How does a binder grip a surface that is partly oily and partly charged? This site on a carrier domain-containing protein from Tissierella is mostly helical and mixes hydrophobic side chains with acidic and basic ones. Burying the first kind is generally favorable, while burying a charge without a partner is costly.

The target sequence: MITKELTTVLLEILEEDYLISHDRLKEEYWDMALTGKHFRLSGFELAALVLEFEKRTGIMIDINEKPMYALASINDILKSISQGEFATNN

The starting binder, a nanobody: QVQLVESGGGLVQAGGSLRLSCVVSGSTFNIIGMGWYRQAPGKQRELVAAITVRGLIFYVDSVKGRFTISKDNAKKTVYLQMNSLKPEDTADYFCNLVQSRYRLRFVWGQGTQVTVSS

Folding the sequences together gives this model.
Amino acid sequence: MITKELTTVLLEILEEDYLISHDRLKEEYWDMALTGKHFRLSGFELAALVLEFEKRTGIMIDINEKPMYALASINDILKSISQGEFATNN
Amino acid sequence: QVQLVESGGGLVQAGGSLRLSCVVSGSTFNIIGMGWYRQAPGKQRELVAAITVRGLIFYVDSVKGRFTISKDNAKKTVYLQMNSLKPEDTADYFCNLVQSRYRLRFVWGQGTQVTVSS
């Protein structure tokens, strides 16, 4: 349930702020690279997505200190925060 | 309101240089980053160069080593120094600003034409 709330935030940014249609955000595409052919974000746009997500959720996406703009998919972002602790205030 | 005004475009011979400027006016609260995109006739707009608030810099491969993005925060201006220009660099160049207030906002300038003759 907490992961569902974070997933909703990520999808809202992509759909509403990046204007990616709902059909392109279906779960079958969540392993595709955000900078790849399907989503076509630039590295700059991926960095902006991550910064906005951190702002809205208070979660820092930096688990492996990798260049997240290079290979990040929706599922990669969700896995990096699946620990749950950063999104939950008891 | 945020507005972007580009300048510095024009006609130049191959091998020449141009410096584009983008002046930001209005509220500059919570800027995520700024950059330059270009669009040639019949092609999609593509990122050329960008710089984020955290200092990350991006270039498309075709301009690396030839173009340099920089900013002057005091003048609210971002620059694109374009050296060793090629006919393939001919395009409309657009300044872009990404601002986070309640949502991400992508603000675009009107563009400045760069034409590189062979």

All structures and outcomes here are computed predictions, and none has been measured. Residues are numbered sequentially along each chain, without an antibody numbering scheme. Each round makes one replacement in the reference, the best design so far.

## Round 1: G33→L

Binder G33, in CDR1, only grazes target F44. What is the net effect of G33→L on binding?

A large loss is predicted, so the starting design remains the reference. The variant has no reliable pose, probably because leucine needs more room than this spot offers.

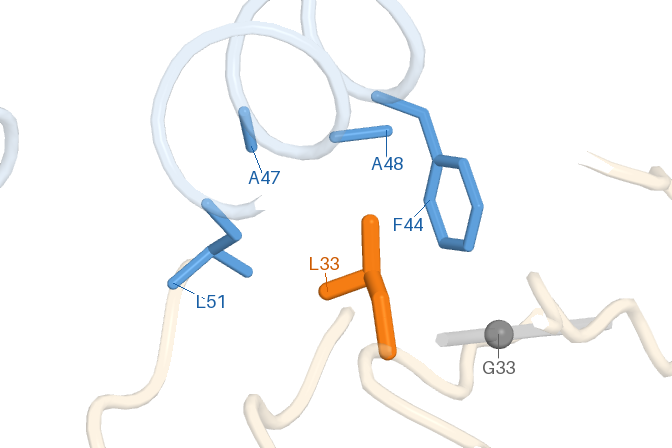
G33→L, with the old residue gray, the new one orange and target F44, A47, A48 and L51 blue. Here and below, any dashes link polar atoms that lie close in one sampled model; some don't hold up in repeat predictions, and the text doesn't count them.

## Round 2: V98→I

Binder V98, in CDR3, rests against target F44. Does V98→I make the binder less effective?

No, it is predicted to be more effective, and becomes the reference. I98 keeps F44 and reaches target A48, suggesting that the extra carbon fills a hydrophobic gap. Binder Y37 also gains a hydrogen bond to target S42 and contact with F44, while binder F58 reaches target M68.

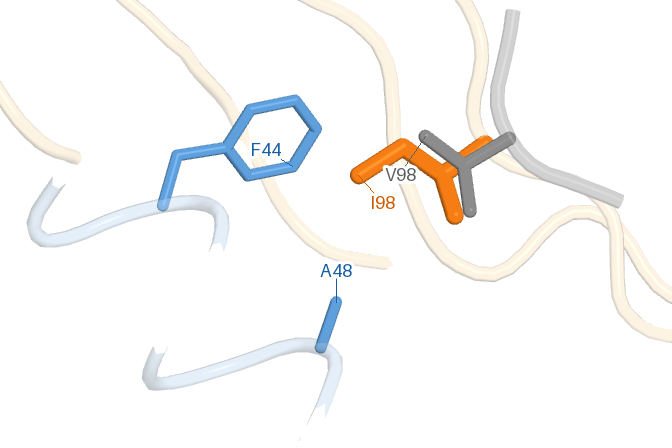
V98→I beside target F44 and A48.

## Round 3: T52→L

Binder T52, in CDR2, also touches target F44. Should you prioritize T52→L when choosing binders to make?

There is no particular reason to: predicted binding is about the same, and T52 stays. Leucine keeps the F44 contact, though binder I32 loses target L51. The threonine hydroxyl seems dispensable.

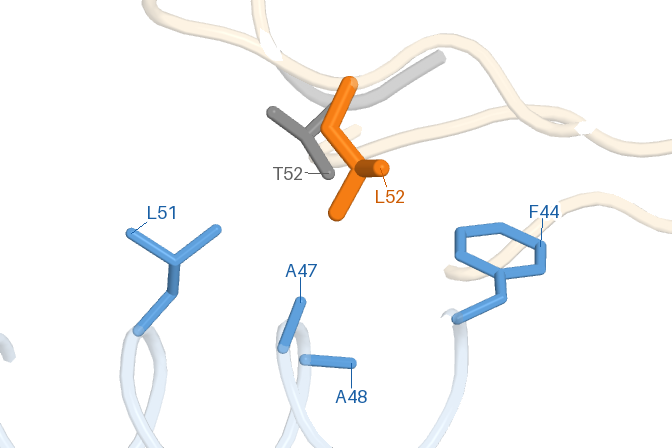
T52→L with target F44, A47, A48 and L51.

## Round 4: I98→T

Binder I98 lies against target F44 and A48. True or false: I98→T would outperform the reference.

False, it is predicted to fall far short. Threonine keeps only F44. Binder Y37 loses its hold on target S42 and F44, and binder L47 loses S42. A smaller, polar side chain probably suits this oily patch poorly.

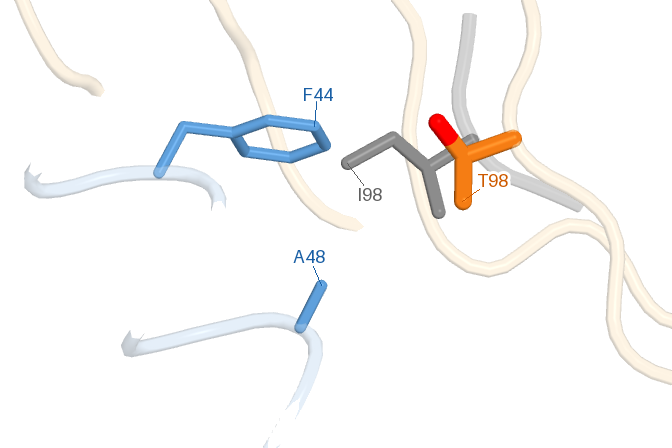
I98→T next to target F44 and A48.

## Round 5: T52→Y

What is the net effect of T52→Y, which puts a phenol ring where the binder's threonine meets target F44?

Predicted binding drops sharply, and T52 stays. No dependable pose emerges. Since leucine is tolerated, the larger, rigid ring is the likely obstacle.

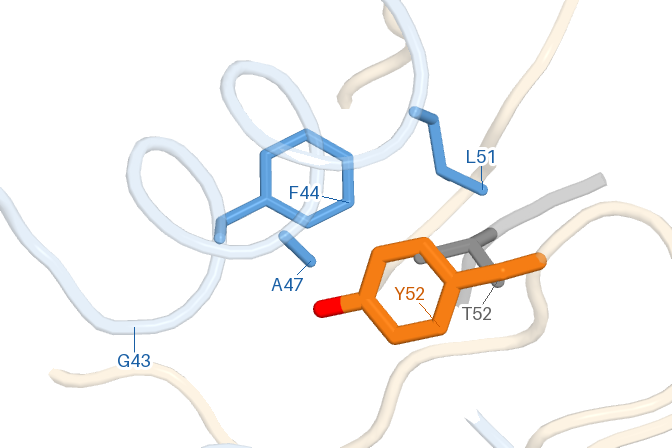
T52→Y with target G43, F44, A47 and L51.

## Round 6: F106→L

Binder F106, in CDR3, leans on target Y18. Does F106→L make the binder less effective?

Yes, it is predicted to bind less well, so F106 is kept. Leucine still touches Y18, and the contacts alone do not explain the loss. An aromatic ring may fit against the tyrosine better.

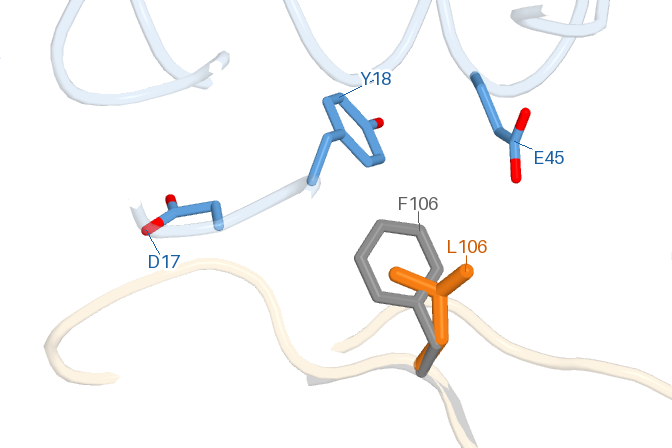
F106→L near target D17, Y18 and E45.

## Round 7: T52→F

Should you prioritize T52→F, which swaps the binder threonine beside target F44 for a plain aromatic ring?

No, pass it over, as expected binding falls steeply. Like the tyrosine variant, it cannot be placed with confidence, which points to the ring as their shared problem.

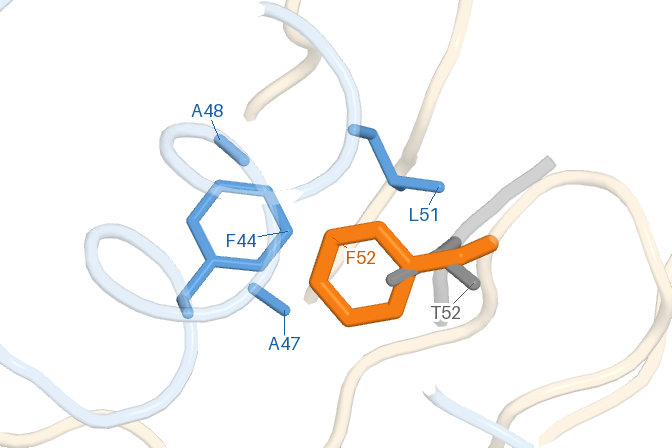
T52→F among target F44, A47, A48 and L51.

## Round 8: R103→I

Binder R103, in CDR3, forms a salt bridge with target E16 and a hydrogen bond to its backbone. True or false: R103→I would bind better than the reference.

False, modelled binding is far weaker. Isoleucine rests on target D17 and makes neither E16 interaction. A hydrocarbon is probably a poor partner for this acidic edge.

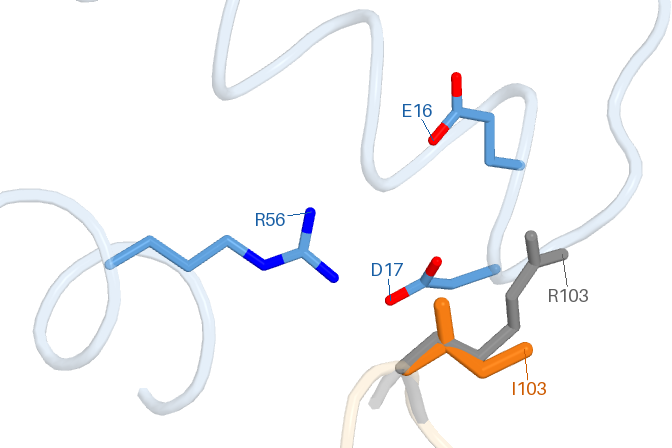
R103→I with target E16, D17 and R56.

## Round 9: V53→I

Binder V53, in CDR2, has no consistent contact with the target. What is the net effect of V53→I?

Essentially none is predicted, and V53 stays. Isoleucine finds no lasting contact either, which probably explains the tie.

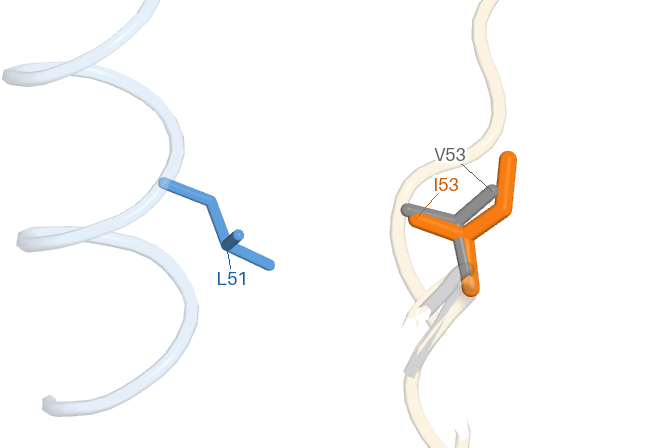
V53→I with target L51.

## Round 10: R103→P

Does R103→P, which replaces the binder arginine paired with target E16, make the binder less effective?

Yes, far less effective in the prediction, so R103 remains. Proline touches target D17 instead. Binder N30 gains a hydrogen bond to target K55, but binder S100 loses its backbone bond to that lysine, and binder Y37 loses target F44. Besides removing the charge, proline may distort the loop.

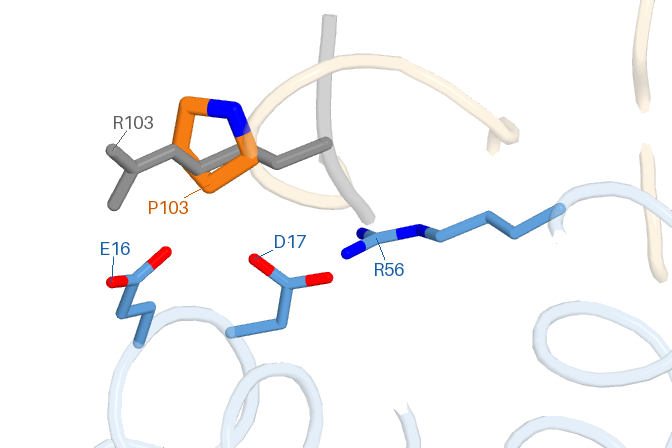
R103→P alongside target E16, D17 and R56.

## Round 11: I98→F

Binder I98 fits against target F44 and A48. Does I98→F deserve priority?

No, predicted binding falls heavily, and I98 stays. No convincing pose is found. With valine and threonine also behind isoleucine, this looks like a hydrophobic space worth filling but too tight for a ring.

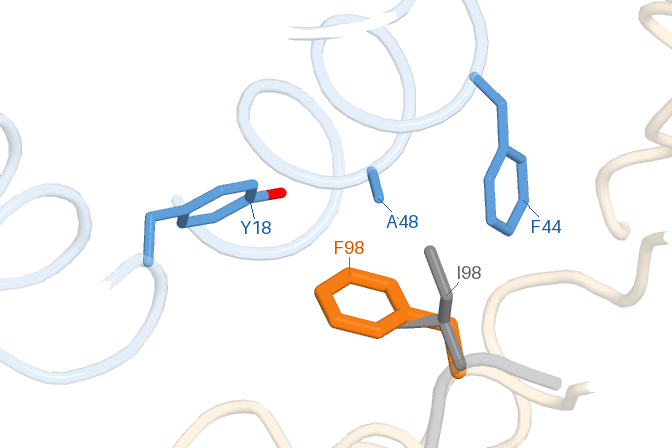
I98→F with target Y18, F44 and A48.

## Round 12: F58→I

Binder F58, in CDR2, covers target G43, F44, A47 and M68. True or false: F58→I would outperform the reference.

True, it is predicted to bind better, and the new reference carries both I58 and I98. Isoleucine only brushes G43, F44 and A47. Binder L47 gains contact with G43, while binder T52 loses F44. These contacts do not readily explain the gain, though a smaller side chain may let the surfaces settle together more comfortably.

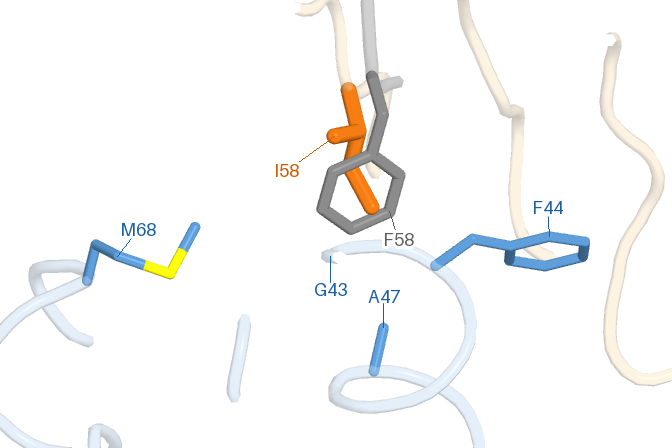
F58→I beside target G43, F44, A47 and M68.

## Round 13: R101→H

Binder R101, in CDR3, makes glancing contact with target K55. What does R101→H do to binding overall?

No net effect is predicted, and R101 is retained. Histidine has no persistent target contact, so this side chain probably contributes little.

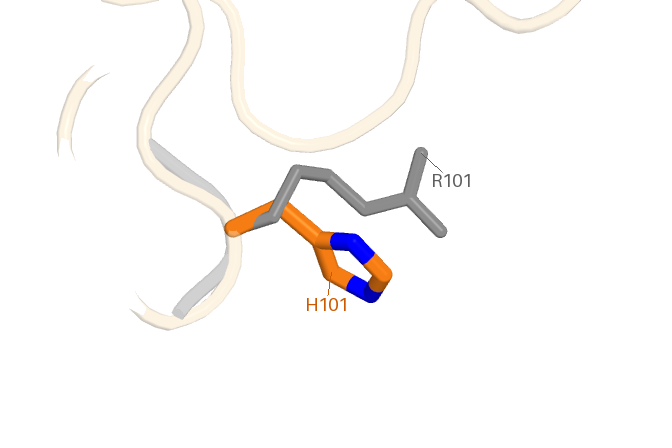
R101→H, with no target residue near enough to draw.

## Round 14: R54→Q

In the reference, binder R54 of CDR2 touches target L51 and M60, forms a salt bridge with E54 and makes a backbone hydrogen bond to N64. Is the binder less effective with R54→Q?

Yes, computed binding is weaker, so R54 stays. Glutamine keeps only L51, and binder R103 loses contact with target D17. Arginine's charge and reach probably both matter.

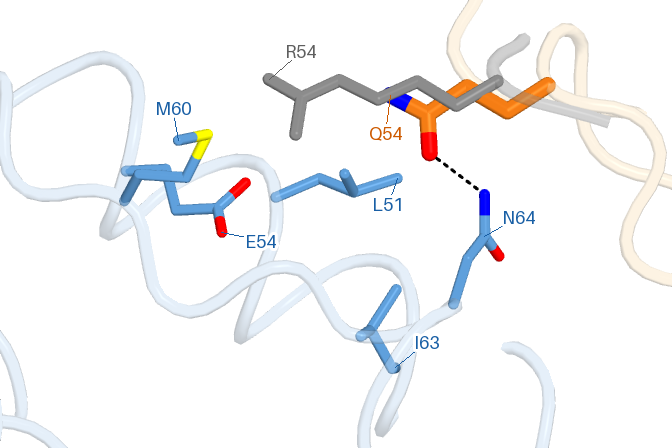
R54→Q with target L51, E54, M60, I63 and N64.

## Round 15: S100→D

Binder S100, in CDR3, hydrogen bonds to target E52 and K55, and also has a backbone bond to K55. Should you prioritize S100→D?

No, predicted binding is much weaker. Aspartate forms a salt bridge with K55, but gives up serine's hydrogen bonds and puts a negative charge near E52. Those costs likely outweigh the new pairing.

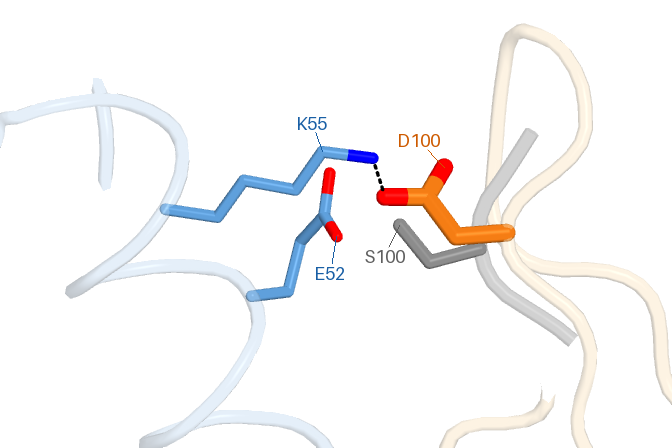
S100→D beside target E52 and K55.

## Round 16: R103→Y

In the current reference, binder R103 lies against target D17, and its earlier salt bridge with E16 no longer appears. True or false: R103→Y would beat the reference.

False, it is expected to underperform. Tyrosine only skims target D17 and R56. Like isoleucine and proline, it removes a positive charge, which may help near the acidic residues even without a fixed salt bridge.

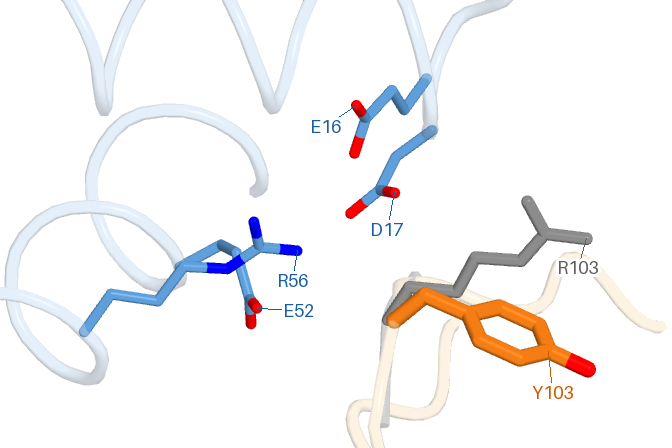
R103→Y with target E16, D17, E52 and R56.

## Round 17: L104→S

Binder L104, in CDR3, nestles against target D17, Y18 and E52, with a backbone hydrogen bond to D17. What is the net effect of L104→S?

The prediction is a large loss in binding, and L104 stays. The variant has no trustworthy pose, suggesting that leucine's hydrophobic bulk anchors the loop.

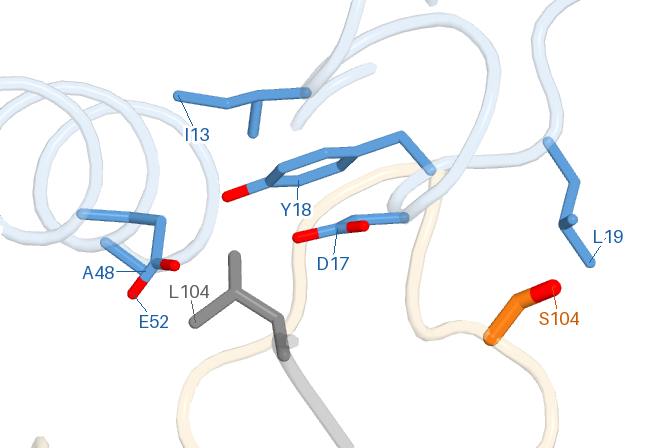
L104→S laid onto the reference's pose, with target I13, D17, Y18, L19, A48 and E52.

## What this target wants

The best design overall comes from round 12 and carries V98→I and F58→I. It is predicted to bind far better than the start, with moderate confidence in the modelled interface.

Its sequence: QVQLVESGGGLVQAGGSLRLSCVVSGSTFNIIGMGWYRQAPGKQRELVAAITVRGLIIYVDSVKGRFTISKDNAKKTVYLQMNSLKPEDTADYFCNLIQSRYRLRFVWGQGTQVTVSS

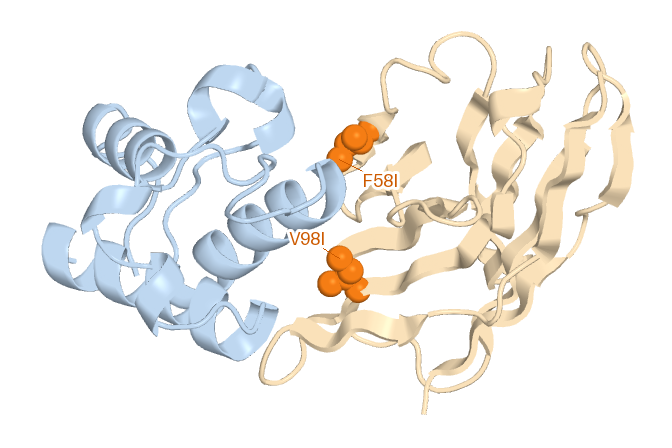
The final complex, with the target pale blue, the binder pale orange and the replaced side chains I58 and I98 as orange spheres.

The predictions favor a closely fitted hydrophobic center. Binder Y37, L47, A50 and I98 surround target F44, while binder I32 covers target A48 and L51. Isoleucine is the best residue tried at binder position 98, and beats phenylalanine at 58. Against target Y18, the preferred binder residues are leucine at 104 and phenylalanine at 106.

Around that center, the predictions favor matched polar groups. Binder R54 pairs with target E54, binder R103 sits by the acidic target E16 and D17, and the neutral hydroxyl of binder S100 serves both target E52 and K55. The binder's framework adds hydrogen bonds from Y37 to target S42 and from Q44 to target R40, though no round tests them directly.

In the binder, the predictions argue against leucine's bulk at 33, aromatic rings at 52 or 98, small polar residues at 98 or 104, a negative charge at 100 and loss of the arginine at 54 or 103. The replacements tried at 53 and 101, which have little or no target contact, make no appreciable predicted difference.